# Nanobody edits against a DUF1048 domain protein

The site on this target, a DUF1048 domain-containing protein from unclassified Bacillota, mixes nonpolar helix surfaces with charged side chains and a short loop. A binder must cover the greasy parts without stranding polar groups away from water. All structures and binding outcomes here are predictions, with no measured affinities behind them.

Target: MVEELMNRYWDMAMESGPDLEGFVKRAAAGEFGPVSRADITAFLREVEAITIANIETKASEGGVFARMKDEVIQETRAQINELIEKYGEM

Starting nanobody: EVQLVESGGGLVQPGGSLRLSCAASGGTLGFYALGWFRQAPGKEREFVAAIRPTTGRTAYADSVKGRFTISADNSKNTAYLQMNSLKPEDTAVYYCAKRYPFIGDDWGQGTLVTVSS

The predicted pose of the binder on its target:
């Protein structure tokens, strides 16, 4: 399930840009078939891990982004936790 | 800092072909998509094509399906857009982008493609 959700999210995001809350809302509404709250949690934790890895990669390349790395990571974790609270299992 | 450098734009007659390149210097392969967008004068920027280099998955706008092909060379950190059967409607500035799931995209400066007889 997580891999299927990940591929669907990437297909959407490649064309339309990132809209994680909109995607999770559609998944919770059953648009992609039966998706449990546990599945949504696992998906969101994987998105979090990927996003943090990308932040680290961009930060290692220097610039203004490197100076803001910790703030961007903290914001990412906070956003993911909020979505898990709404749509997943805390 | 990562720079995206587009090349391959130019003037071409209708029915002609061009190949655009997008080189991502200073970066590593990661969890992102490389894509092409275009903007004609007085219009909004629109999606053209994208590829996930790690999986090879692609997406195309309906207006270019069958005419344009996107590919990636992971060893060179480069994406290519082969544009065939070009029409005057394809005239635009073409922008390369690295698109990430949650963080802001990186954009190139653009390369002009003009399709005119």
């Amino acid at each position: 399930m997580v891999e299927e959700l990940m591929n669907r999210y990437w297909d959407m995001a490649m064309e339309s840009g990132p809209d994680l809350e909109g995607f999770v809302k559609r998944a919770a509404a059953g648009e992609f078939g039966p998706v449990s709250r546990a599945d949504i949690t696992a998906f969101l934790r994987e998105v979090e891990a990927i996003t943090i890895a990308n932040i680290e990669t961009k930060a290692s390349e220097g610039g203004v982004f490197a100076r803001m790395k910790d703030e961007v990571i903290q914001e990412t974790r906070a956003q993911i936790n909020e979505l898990i609270e709404k749509y997943g299992e805390m | 800092e990562v720079q995206l450098v587009e090349s391959g734009g130019g003037l071409v007659q209708p029915g002609g072909s061009l190949r655009l390149s997008c080189a991502a210097s200073g970066g590593t392969l990661g969890f992102y998509a490389l894509g092409w967008f275009r903007q004609a004068p007085g219009k909004e920027r629109e999606f053209v094509a994208a590829i996930r280099p790690t999986t090879g998955r692609t997406a195309y706008a309906d207006s270019v399906k069958g005419r344009f092909t996107i590919s990636a060379d992971n060893s060179k950190n480069t994406a290519y857009l082969q544009m065939n059967s070009l029409k005057p409607e394809d005239t635009a500035v073409y922008y390369c982008a690295k698109r990430y799931p949650f963080i802001g995209d990186d954009w190139g400066q653009g390369t002009l493609v003009t399709v005119s007889s």

Numbering is sequential along each chain, not by an antibody scheme. Edited residues are the binder's, and the residues they contact are the target's. Each trial is compared with the parent, the best design so far.

## Tyr32Phe/Arg57Lys/Phe102Tyr/Gly104Arg

Tyr32 grazes the target's Trp10 and Gly104 its Lys58. Arg57 rests on Asn7 and forms a salt bridge with Asp11, while Phe102 fills a patch formed by Leu20, Val47, Thr51 and Gln79. The variant ranks worse and has no reliable pose. A hydroxyl in that largely nonpolar patch, or a positive charge near Lys58, could be responsible.

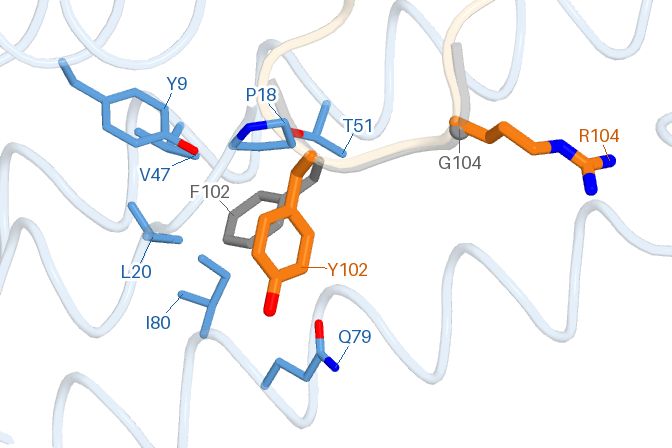
Phe102Tyr and Gly104Arg near the target's Leu20, Val47 and Thr51, with old side chains gray, new ones orange and target residues blue. Each close-up shows one of several predicted models, with close polar atoms joined by dashes; the text follows the consensus of the predictions, so the two can differ.

## Phe31Tyr/Arg57Val/Pro101Asn/Phe102Arg

Alongside the contacts of Arg57 and Phe102, Phe31 covers the target's Ile50, Ala53 and Asn54, and Pro101 lies against Trp10. Computed binding goes down, and the pose is uncertain. Removing a salt bridge and making two nonpolar contacts polar may both contribute.

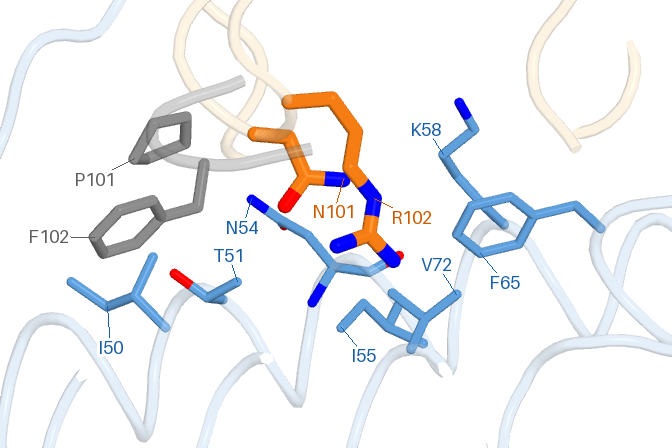
Phe102Arg and Pro101Asn laid onto the parent's pose, with the target's Ile50, Thr51 and Asn54.

## Phe102Leu

Phe102, in CDR3, touches the target's Leu20, Val47, Thr51 and Gln79. This edit is predicted to stabilize the complex and is carried forward. Leucine keeps all those contacts except Val47, so a smaller, flexible hydrophobe may fit more comfortably than a ring.

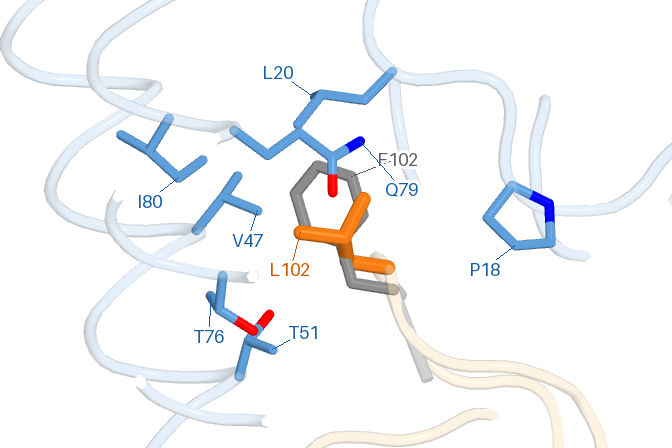
Phe102Leu among the target's Leu20, Val47, Thr51 and Gln79.

## Thr28Ile/Phe31Ile

In CDR1, Thr28 has no lasting contact, while Phe31 lies on the target's Ile50 and Ala53 and hydrogen-bonds to Asn54 through its backbone. The pair scores far below the parent. Ile28 stays free, and Ile31 touches Ile50 and Asn54 without that bond. The binder's Arg99 also loses its bond to the target's Met14 backbone, suggesting a wider disturbance.

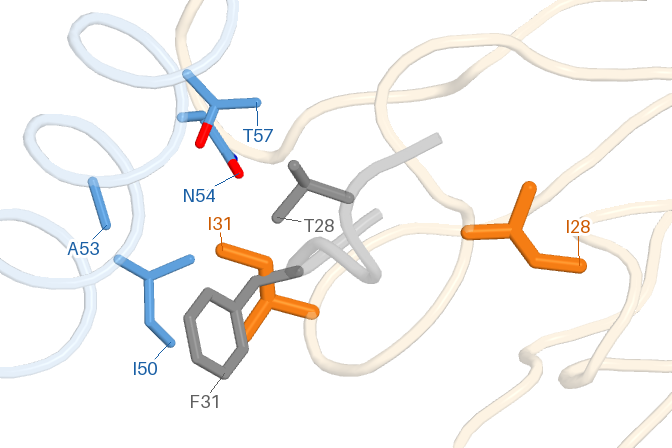
Phe31Ile and Thr28Ile near the target's Ile50, Ala53 and Asn54.

## Tyr32Pro

Tyr32 only brushes the target's Trp10. The variant is less likely to bind, by the model. Proline sits more fully against Trp10, but the binder's Pro101 loses its backbone bond to the target's Tyr9, and Arg52 leaves Met14. A stiffened CDR1 may displace neighboring loops.

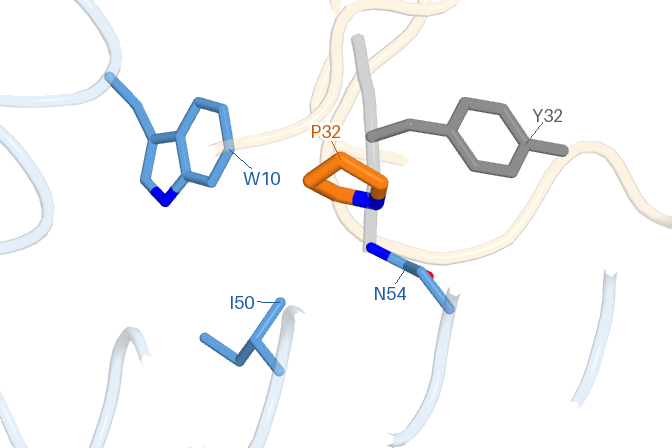
Tyr32Pro beside the target's Trp10, Ile50 and Asn54.

## Tyr32Trp/Arg57Ser

Tyr32 lies at the edge of the target's Trp10, and Arg57, in CDR2, pairs with Asp11. Computed binding falls sharply, leaving no dependable pose. Serine cannot form the salt bridge, though the bulkier tryptophan may share the blame.

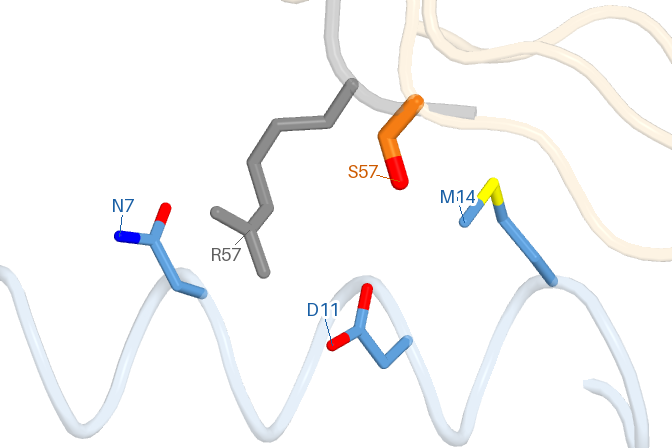
Arg57Ser near the target's Asn7, Asp11 and Met14.

## Tyr32Ala/Arg52Leu/Tyr100Asn/Pro101Trp

Tyr32, Arg52 and Pro101 all border the target's Trp10. Arg52 also hydrogen-bonds to Asn7, and Tyr100 lies against Asn54 and Lys58. The variant ranks much worse and cannot be placed reliably. Too many contacts change to single out a cause.

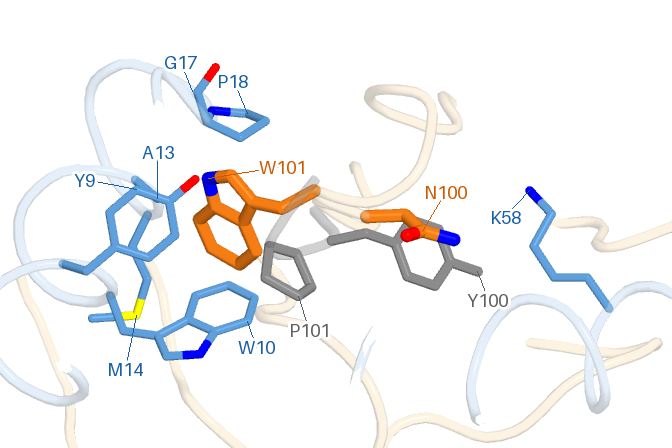
Pro101Trp and Tyr100Asn laid onto the parent's pose, with the target's Tyr9, Trp10 and Lys58.

## Arg99Ser

Arg99, in CDR3, leans on the target's Met14 and hydrogen-bonds to the backbone of Met14 and Glu15. The edit is predicted to destabilize the complex greatly, and no clear pose emerges. Arginine's long side chain suits the exposed carbonyls at a helix end, which serine probably cannot reach.

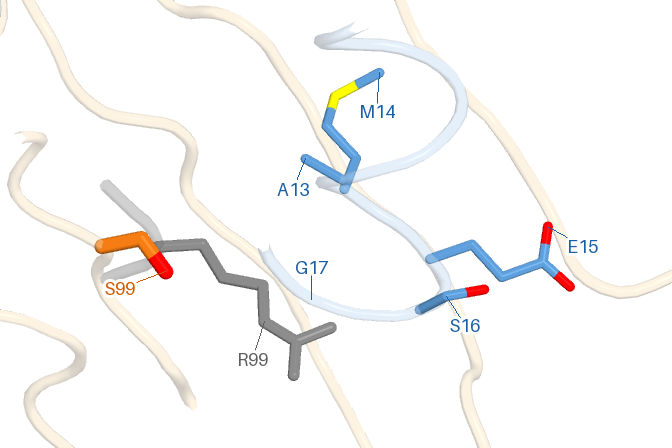
Arg99Ser laid onto the parent's pose, with the target's Ala13, Met14 and Glu15.

## Tyr100Arg

Tyr100 rests against the target's Asn54 and Lys58. By the model, this variant is far less likely to bind, and its pose is unresolved. Arginine removes a flat packing surface and probably brings positive charge too close to Lys58.

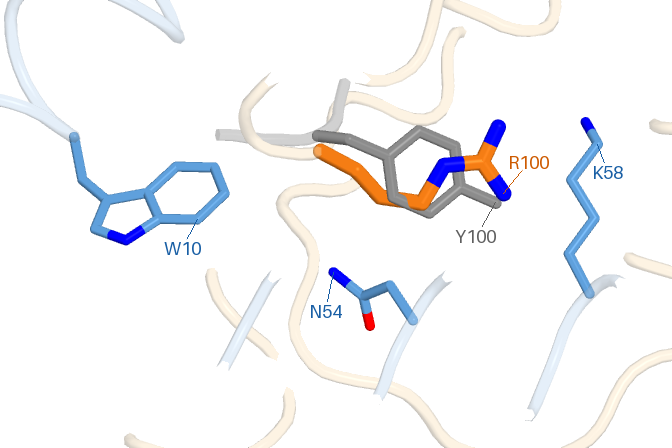
Tyr100Arg near the target's Trp10, Asn54 and Lys58.

## Gly26Asp

Gly26, in CDR1, makes glancing contact with the target's Glu61. The variant scores far below the parent. Aspartate puts a negative charge close to Glu61, making repulsion the likely cause.

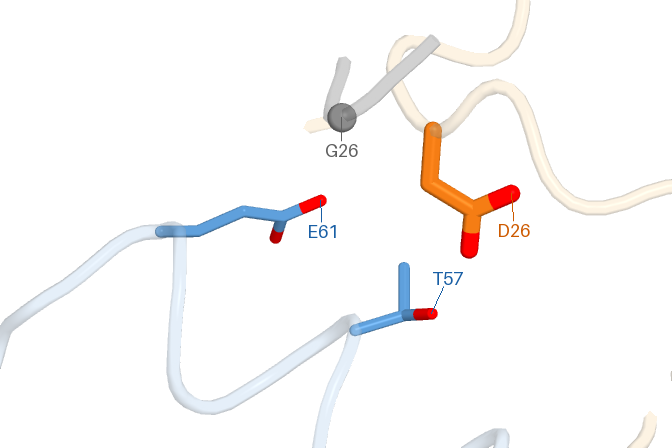
Gly26Asp beside the target's Thr57 and Glu61.

## Thr28Ser/Pro101Ile

Thr28 makes no stable contact. Pro101 touches the target's Trp10 and Ile50, and its backbone bonds to Tyr9. Computed binding goes up, and both edits enter the parent. Ser28 remains free, while Ile101 keeps proline's contacts and adds packing against Tyr9 and Val47. Fuller coverage of this hydrophobic surface is the likely gain, though the edits are not separated.

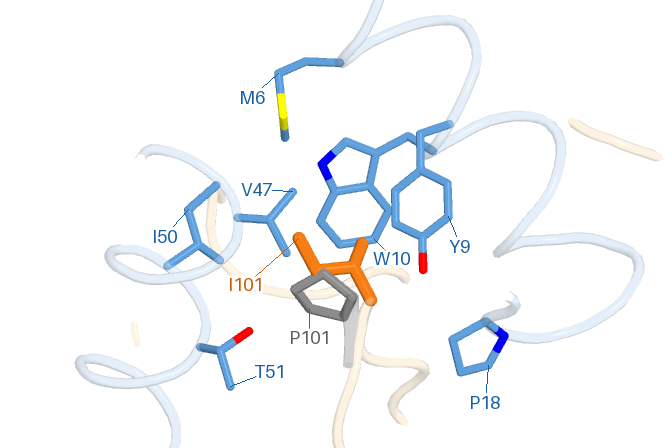
Pro101Ile among the target's Tyr9, Trp10, Val47 and Ile50.

## Arg52Tyr

Arg52, in CDR2, stretches across the target's Trp10 and Met14 and hydrogen-bonds to Asn7. The variant ranks far worse. Tyrosine retains only Trp10, which suggests that this position needs both arginine's flexible reach and its polar tip.

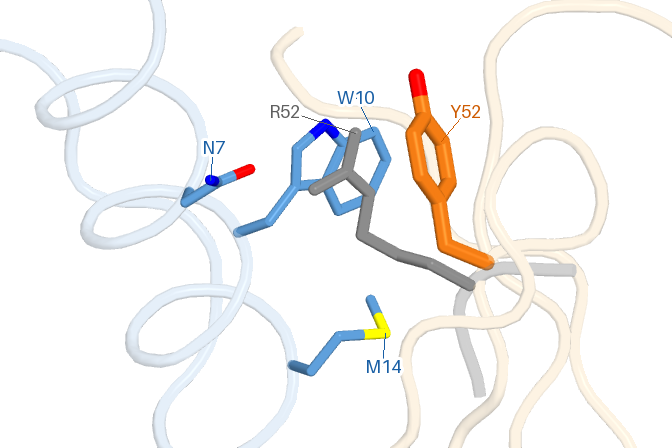
Arg52Tyr near the target's Asn7, Trp10 and Met14.

## Arg99Lys/Leu102Tyr

Arg99 bonds to the target's Met14 and Glu15 backbone, and Leu102 touches Leu20, Thr51 and Gln79. The pair is predicted to destabilize the complex severely, with no trustworthy pose. Lysine keeps the charge but lacks arginine's spread of hydrogen-bond donors, and tyrosine may crowd the patch.

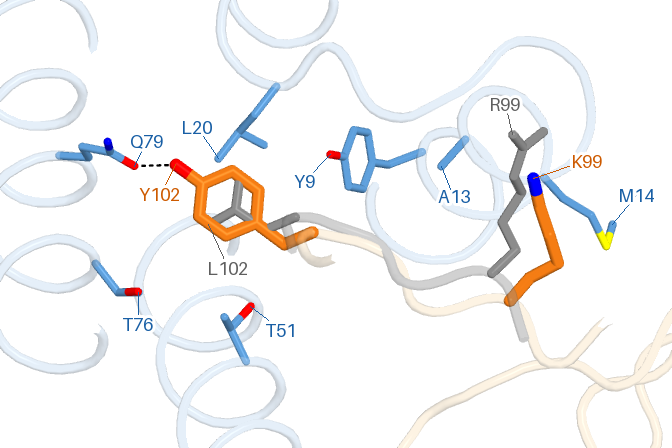
Leu102Tyr and Arg99Lys with the target's Met14, Leu20, Thr51 and Gln79.

## Phe31Asn/Leu34Met/Thr54Ser/Ile103Gly

Phe31 contacts the target's Ile50, Ala53 and Asn54, and Ile103 its Ile55 and Lys58. The binder's Leu34 and Thr54 have no steady partners. The variant scores above the parent and replaces it.

Asn31 keeps only Ile50, Gly103 grazes Pro18, and Met34 and Ser54 stay off the target. Nearby, Ile101 gains the target's Met6, Leu102 trades Gln79 for Val47, and the Gly104 backbone bonds to Lys58. Shedding bulk may let CDR3 settle more closely, but no single edit can be credited.

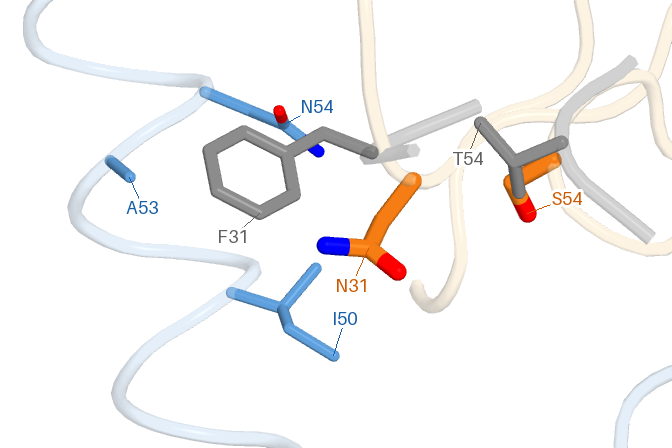
Phe31Asn and Thr54Ser, with the target's Ile50, Ala53 and Asn54.

## Ala59Ser/Leu102Val

Ala59, in CDR2, skims the target's Met14, and Leu102 contacts Leu20, Val47 and Thr51. Computed binding drops steeply. Ser59 brushes Glu15, while Val102 reaches only Thr51, probably too short to fill the patch. Hydrogen bonds to the target's Glu15, Lys58 and Glu61 also disappear.

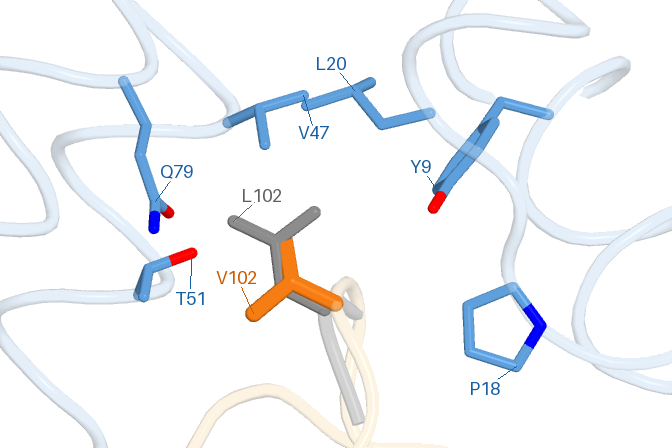
Leu102Val near the target's Leu20, Val47 and Thr51.

## Ser28Ala/Ala59Trp

Ser28 lightly touches the target's Thr57, and Ala59 its Met14. The variant is much less likely to bind, by the model. Ala28 changes little, while Trp59 meets Trp10 and Met14 and hydrogen-bonds to Asp11. However, the binder's Phe47 leaves Glu15, Ala50 leaves Met14, and Arg52 loses its bond to Asn7. The large ring may push established contacts apart.

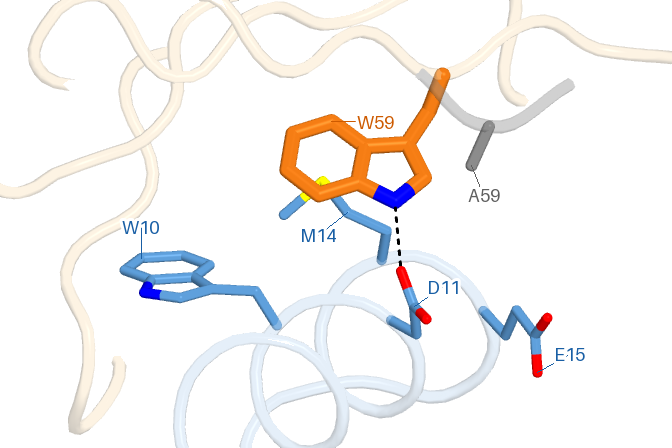
Ala59Trp beside the target's Trp10, Asp11, Met14 and Glu15.

## Thr55Val/Arg99Lys/Leu102Gln/Gly104Tyr

Thr55 grazes the target's Asn7, Arg99 bonds to the Met14 and Glu15 backbone, Leu102 fills its patch, and the Gly104 backbone bonds to Lys58. The variant ranks far worse. Val55 makes no lasting contact, Tyr104 keeps the backbone bond, and Gln102 gives up Val47 while bonding to Tyr9. Lys99 still touches Met14 but loses both hydrogen bonds, plausibly a major cost.

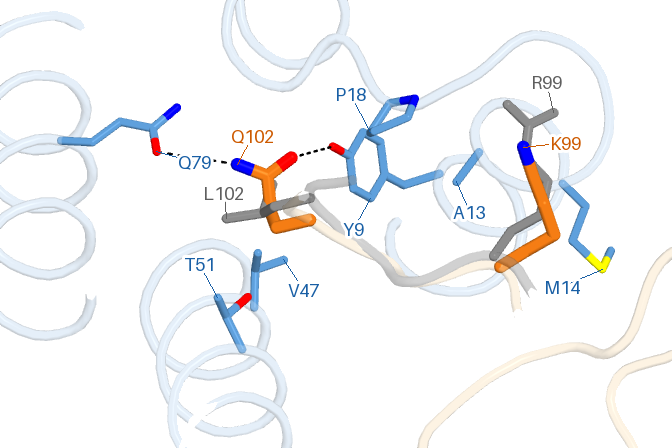
Leu102Gln and Arg99Lys with the target's Tyr9, Met14, Val47 and Thr51.

## The resulting design

The best design carries Thr28Ser/Phe31Asn/Leu34Met/Thr54Ser/Pro101Ile/Phe102Leu/Ile103Gly. It ranks far better than the start, with a confidently predicted interface.

Final nanobody: EVQLVESGGGLVQPGGSLRLSCAASGGSLGNYAMGWFRQAPGKEREFVAAIRPSTGRTAYADSVKGRFTISADNSKNTAYLQMNSLKPEDTAVYYCAKRYILGGDDWGQGTLVTVSS

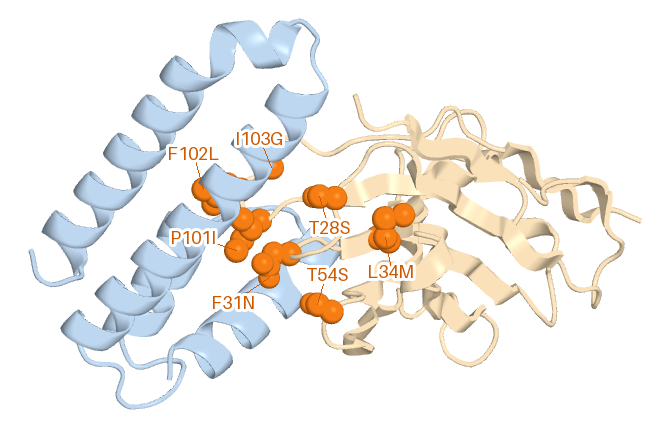
The final complex, with the target pale blue, the binder pale orange and side chains that differ from the start as orange spheres.

## What this target wants

The predictions favor aliphatic side chains in CDR3: isoleucine at binder position 101, across the target's Met6, Tyr9, Trp10, Val47 and Ile50, and leucine at 102, against Leu20, Val47 and Thr51. Shorter or polar residues at 102 fare poorly, although only tried alongside other edits.

Around this core, they favor arginine at 99 for the target's Met14 and Glu15 backbone, at 52 for Asn7 and Trp10 and, less certainly, at 57 for Asp11. The target's Lys58 is met by the binder's Tyr100 ring, Gly104 backbone and Asp106 carboxylate. Positions 31 and 103 can be smaller, at least in combination.

The predictions disfavor negative charge near the target's Glu61, positive charge near its Lys58, proline at binder position 32, and probably bulk at 59. New contacts appear to be a poor trade when they cost established hydrogen bonds around the target's Trp10 and Met14.